Sequence changes in an antibody Fv against a mycobacterial ANTAR domain-containing protein

The target is an ANTAR domain-containing protein from Mycobacterium.

Target sequence: MNCGEYSDARIFDVAKGVLIAKLGCSLDEALAELVRVAERHHVGVLALARALVYLASPALQHDRDDDAAQAAIAEFGELFSAHRHRVAGP

Starting Fv, numbered sequentially along each chain: VH: EVQLVQSGAEVKKPGASVKVSCKASGYTFIIASIHWVRQAPGQGLEWIGGILPLFDRTFYRRKFQGRVTMTADTSTSTVYMELSSLRSEDTAVYYCARWGETIPTLEYWGQGTLVTVSS VL: DVQVTQSPSSLSASVGDRVTITCRSSESVKNPFGPDKLSWYLHKPGKAPQLLIYEASNRASGVPDRFSGSGSGTDFTLTISSLQPEDFATYYCQQYKGYPYTFGQGTKVEIK

All structures and binding outcomes described here come from computation, and none has been measured.

Variant 1. VH T102V is predicted to be advantageous and becomes the running best. The threonine, in CDR-H3, only grazes target Gly44, Leu46 and Ala47, whereas valine rests against Leu46. Replacing a hydroxyl with a methyl probably gives that leucine a more suitable, nonpolar neighbor.

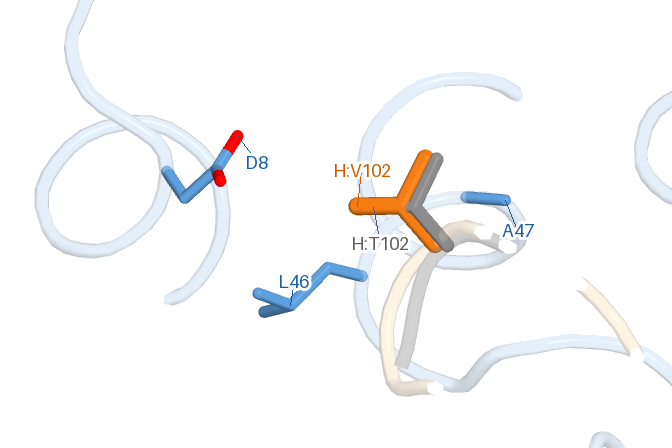
VH T102V beside target Asp8, Leu46 and Ala47, with the old side chain gray, the new one orange and target residues blue. These views use one predicted model apiece and draw its polar contacts as dashes; the description keeps to bonds found in a majority of the models.

Variant 2. VL Y99G is far inferior to the running best by the score. This CDR-L3 tyrosine hydrogen-bonds to target Glu39 and lies against target His42. Glycine can supply neither contact, which may be why the Fv can no longer be placed reliably.

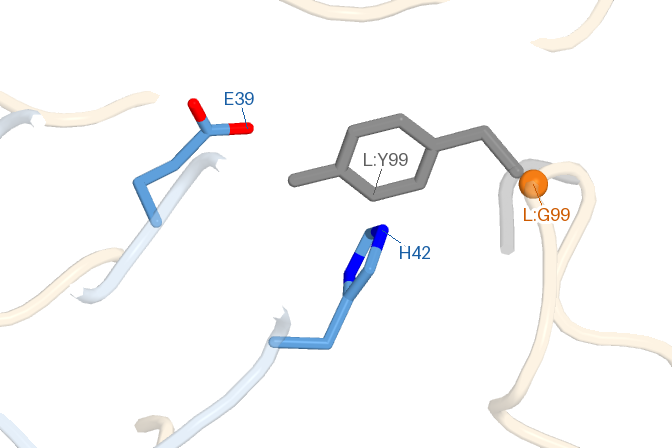
VL Y99G, overlaid on the earlier pose, with target Glu39 and His42.

Variant 3. With VL P35K, the modelled interaction gets weaker. The CDR-L1 proline touches target Asp66 and Asp67; lysine keeps both and adds a hydrogen bond to the target's Asp65 backbone. VH Ile31 and VL Phe33 also gain contacts, while VL Lys37 loses its hydrogen bond to the target's His41 backbone. These mixed shifts do not clearly explain the decline.

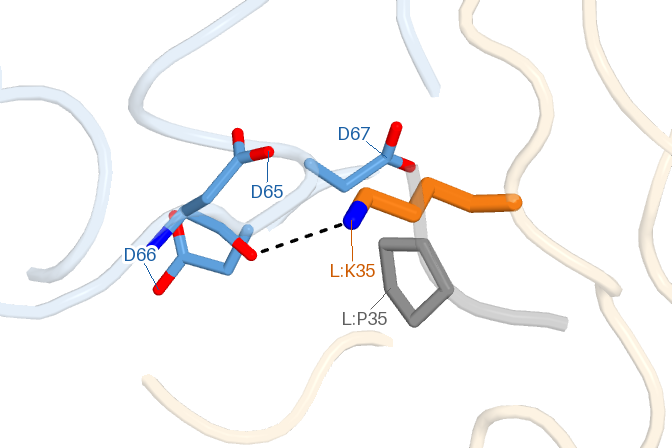
VL P35K with target Asp65, Asp66 and Asp67.

Variant 4. VH V102M is predicted to be tolerated, with no real gain, so valine stays. Methionine keeps the contact with target Leu46 and extends to Ala47. The smaller hydrophobic side chain appears to be enough.

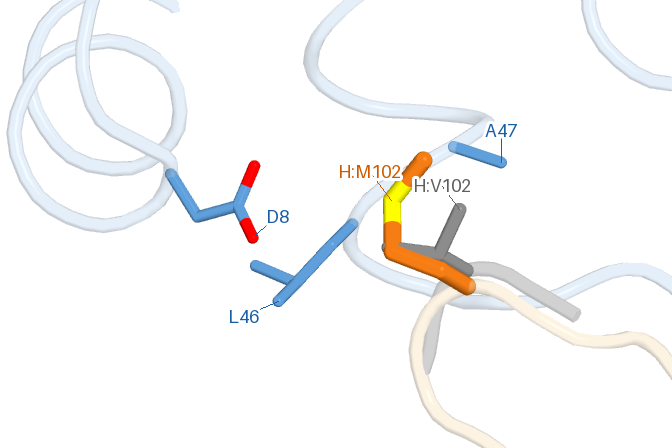
VH V102M near target Asp8, Leu46 and Ala47.

Variant 5. VH L54H is expected to reduce affinity sharply. The CDR-H2 leucine covers Ala32 and Val35 on a target helix, and histidine yields no dependable binding arrangement. A flat, polar ring is probably a poor match for this aliphatic patch.

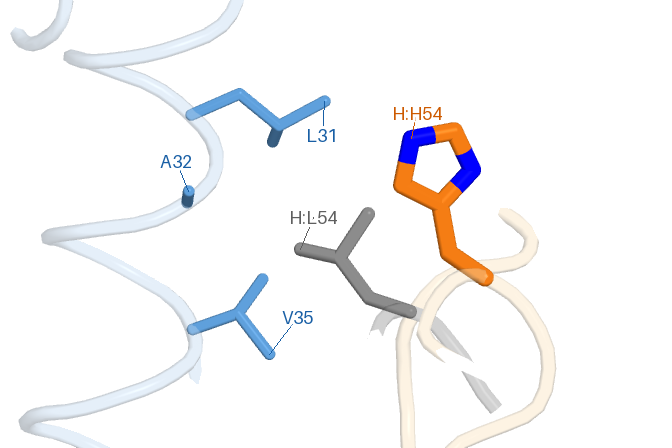
VH L54H with target Leu31, Ala32 and Val35.

Variant 6. VH L52K + VH E101R + VL G34F is computed to be highly unfavorable. In the running best, VH Leu52 touches target Val35 and Glu39, VH Glu101 forms backbone-to-backbone hydrogen bonds with target Val45, Leu46 and Ala47, and VL Gly34 skims target Asp65 and Asp67. The new complex is too uncertain to interpret, and no single change can be blamed.

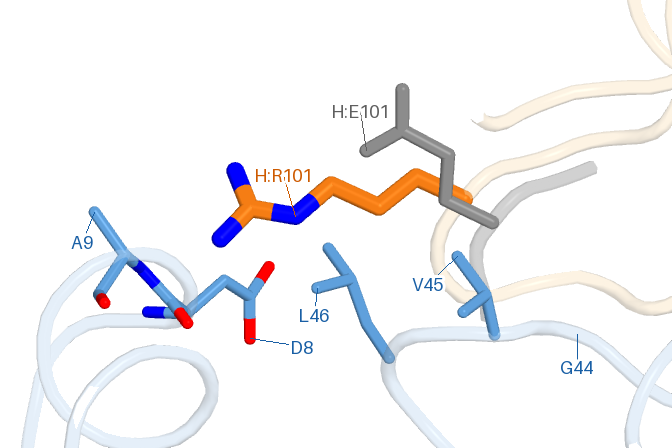
VH E101R, overlaid on the earlier pose, with target Asp8, Ala9, Gly44, Val45 and Leu46.

Variant 7. VH I31F is predicted to be severely damaging. The CDR-H1 isoleucine nestles against target Val35 and Val45, while the phenylalanine variant has no trustworthy placement. Both side chains are hydrophobic, so size or shape is the likelier problem.

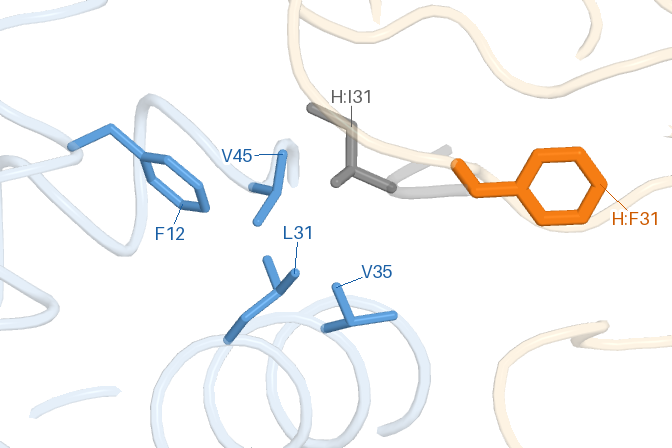
VH I31F among target Phe12, Leu31, Val35 and Val45.

Variant 8. VH P104L makes the modelled interaction much weaker. Proline sits against target Val43, and with leucine the binding geometry is unresolved. Because proline restricts the backbone, it may shape CDR-H3 as well as providing a compact contact.

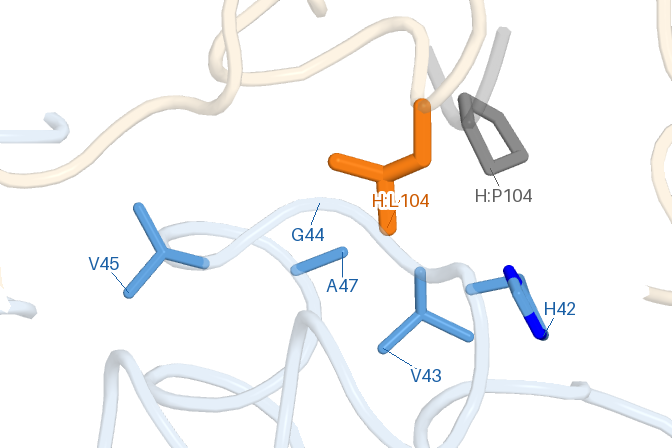
VH P104L, overlaid on the earlier pose, with target His42 through Val45 and Ala47.

Variant 9. VH E101L is expected to enhance affinity, and it joins VH T102V in the running best. Both side chains touch target Leu46, and the backbone hydrogen bonds to target Val45, Leu46 and Ala47 persist. With the partners unchanged, the benefit plausibly comes from setting a hydrocarbon beside Leu46, avoiding the cost of drawing a carboxylate partly out of water.

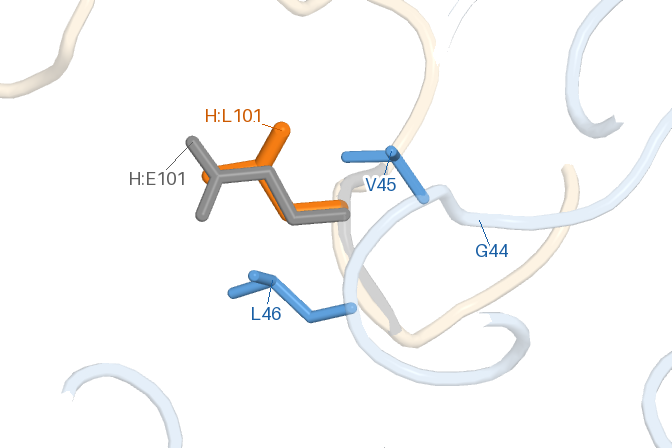
VH E101L with target Gly44, Val45 and Leu46.

Variant 10. VL P35T is about level by the score, leaving the running best unchanged. Threonine touches target Asp67, as proline does, and also hydrogen-bonds to it. VL Phe33 gains target Ala71, but VL Lys37 loses its bond to the target's His41 backbone. These effects may cancel, or each may be small.

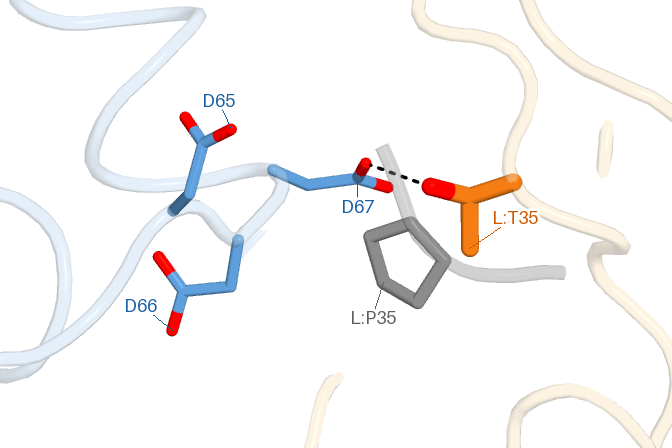
VL P35T beside target Asp65, Asp66 and Asp67.

Variant 11. VH R57K is computed to be neutral, and arginine is retained. Either residue at this CDR-H2 position forms a salt bridge with target Glu39, suggesting that the two positive groups serve equally well.

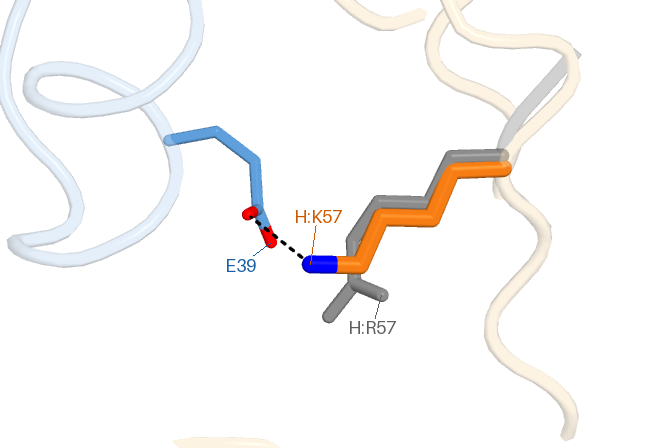
VH R57K with target Glu39.

Variant 12. VL G34P is predicted to be tolerated but is not carried forward. Like glycine, proline merely brushes the target's acidic stretch from Asp65 to Asp67. VL Lys37 again loses its bond to target His41 at no evident net cost, so that loss alone is unlikely to explain variant 3.

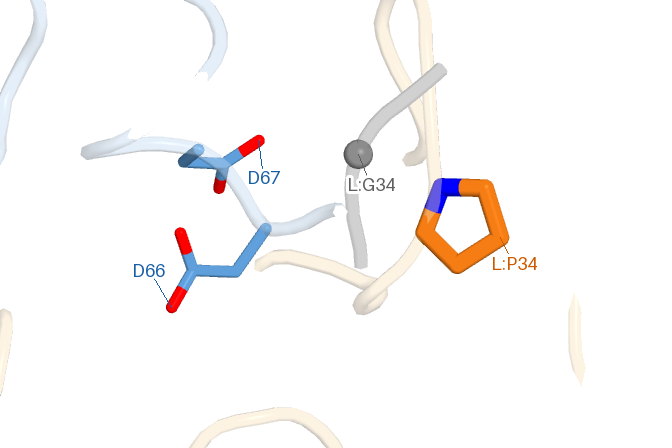
VL G34P near target Asp66 and Asp67.

Variant 13. VL P35T + VL K37R + VL Y96N is superior by the score, and all three changes enter the running best. VL Thr35 adds a hydrogen bond to target Asp67. VL Arg37 keeps lysine's salt bridge to that aspartate, moves its hydrogen bond from the backbone of target His41 to that of His42, and leans on His42. VL Asn96, like the tyrosine before it, scarcely reaches target His42, while VL Phe33 gains target His41, Asp67 and Ala71. Arginine's broad guanidinium group may link the two target segments well. Since VL P35T alone is neutral, the other changes probably matter, but neither is tested separately.

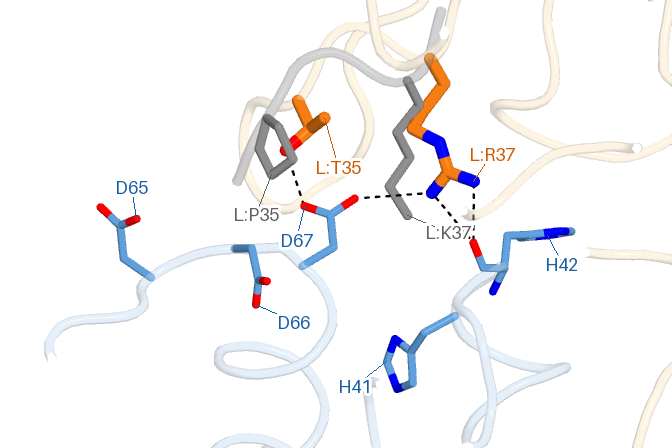
VL K37R + VL P35T with target His41, His42 and Asp65 through Asp67.

Variant 14. VH I31F, now on the updated running best, is computed to be strongly unfavorable. Isoleucine here touches target Phe12, Val35 and Val45, and phenylalanine gives up Val35. In addition, VH Leu54 loses target Ala32 and VH Pro104 loses target Val43, as though the bulky ring pushes neighboring loops off their contacts.

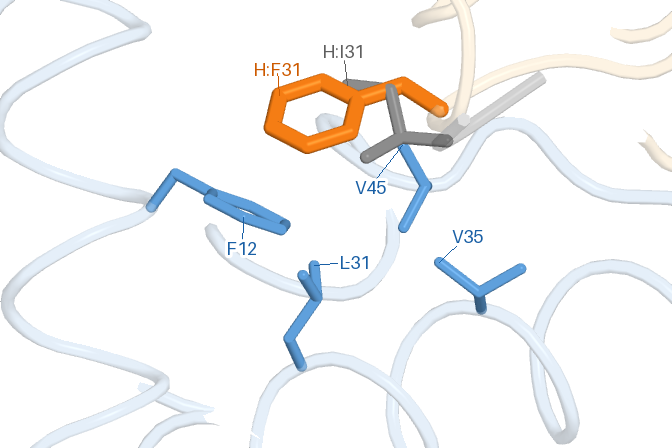
VH I31F with target Phe12, Leu31, Val35 and Val45.

Variant 15. VH I30M leaves the modelled interaction about as strong as before and is not kept. Isoleucine lightly touches target Leu31 and Val35, and methionine makes no consistent contact. This CDR-H1 position seems to lie at the rim and contribute little.

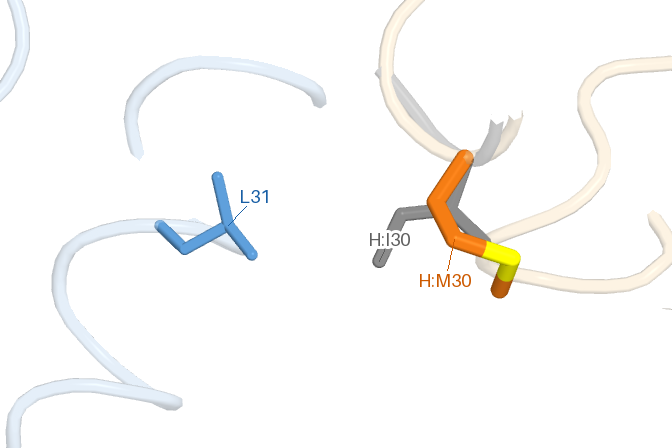
VH I30M near target Leu31.

Variant 16. VH W99F + VL F33L + VL Y99G is expected to reduce affinity greatly. VH Trp99 lies against target His42 and hydrogen-bonds to the target's Val43 backbone, a bond that phenylalanine's ring cannot donate. VL Phe33 spans target His41, Asp67, Gln70 and Ala71, and VL Tyr99 engages target Glu39 and His42. No credible complex emerges once they are replaced. VL Y99G is very damaging alone in variant 2, so the cost of the other two changes is unknown.

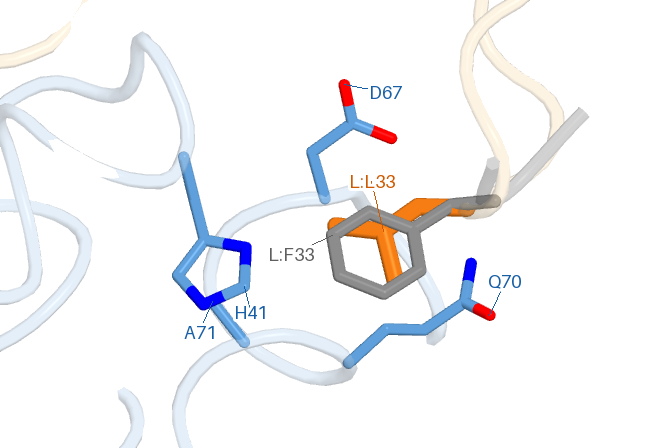
VL F33L, overlaid on the earlier pose, with target His41, Asp67, Gln70 and Ala71.

Variant 17. VL R37F is predicted to be highly damaging. Phenylalanine can replace neither arginine's salt bridge to target Asp67 nor its hydrogen bond to the target's His42 backbone, and the Fv's position becomes uncertain. As lysine also forms the salt bridge, the site appears to favor a positively charged donor.

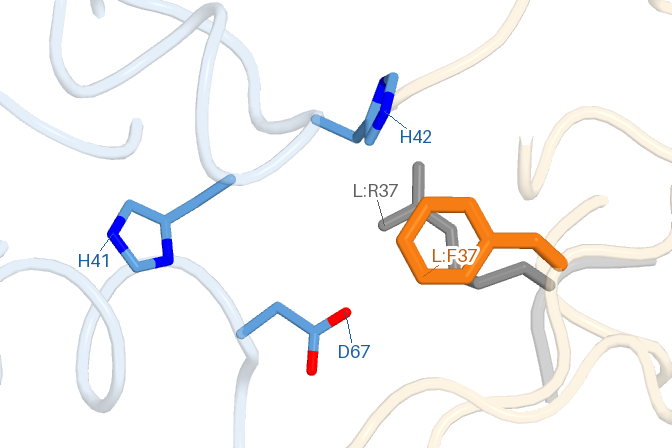
VL R37F beside target His41, His42 and Asp67.

Variant 18. VH W99Y + VH L101Y + VH P104A is far inferior by the score. The three CDR-H3 residues being replaced grip the target between His42 and Ala47 through close packing and hydrogen bonds to its backbone. The variant cannot be positioned with confidence. The loop's fit is probably disturbed, though the individual effects cannot be separated.

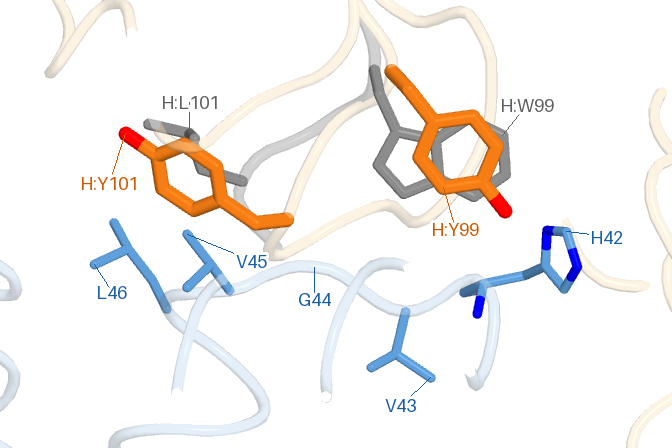
VH L101Y + VH W99Y, overlaid on the earlier pose, with target His42 through Leu46.

The best design overall is variant 13, which carries VH E101L + VH T102V + VL P35T + VL K37R + VL Y96N. It is far superior to the starting Fv by the score, and its interface is predicted with confidence.

Final sequence: VH: EVQLVQSGAEVKKPGASVKVSCKASGYTFIIASIHWVRQAPGQGLEWIGGILPLFDRTFYRRKFQGRVTMTADTSTSTVYMELSSLRSEDTAVYYCARWGLVIPTLEYWGQGTLVTVSS VL: DVQVTQSPSSLSASVGDRVTITCRSSESVKNPFGTDRLSWYLHKPGKAPQLLIYEASNRASGVPDRFSGSGSGTDFTLTISSLQPEDFATYYCQQNKGYPYTFGQGTKVEIK

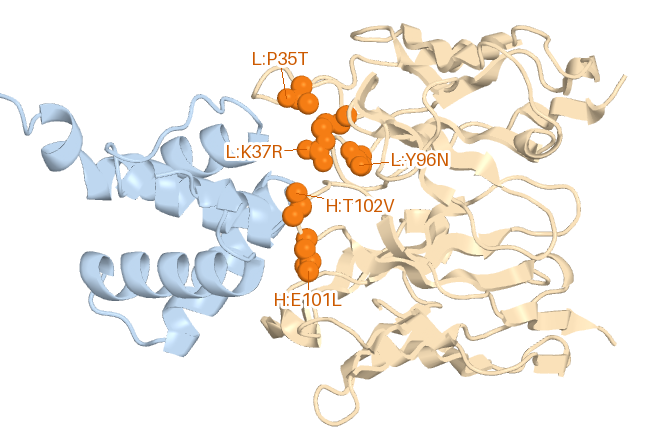
The whole final complex, with the target pale blue, the binder pale orange and side chains that differ from the start as orange spheres.

Against the target's nonpolar surface, the predictions favor aliphatic side chains of suitable size: VH Ile31 and VH Leu54 around target Val35, VH Pro104 on target Val43, and VH Leu101 with valine or methionine at VH 102 beside target Leu46. The backbone of VH 101 also pairs with that of target Val45 through Ala47. VH Leu52 and VH Phe55 extend the packing, although neither is varied alone.

Around the target's polar residues, the predictions favor positive charges, hydrogen-bond donors and aromatic rings. Target Glu39 takes arginine or lysine at VH 57 and a hydrogen bond from VL Tyr99. Target His42 is surrounded by VH Trp99, VL Tyr99 and VL Tyr101. Target Asp67 pairs with VL Asn31, VL Thr35 and VL Arg37, the last two favored as a set with VL Asn96.

The predictions argue against phenylalanine at VH 31 or VL 37, histidine at VH 54, leucine at VH 104, glycine at VL 99 and, less severely, lysine at VL 35. That last case shows that extra contacts, even with complementary charge, need not strengthen the modelled interaction.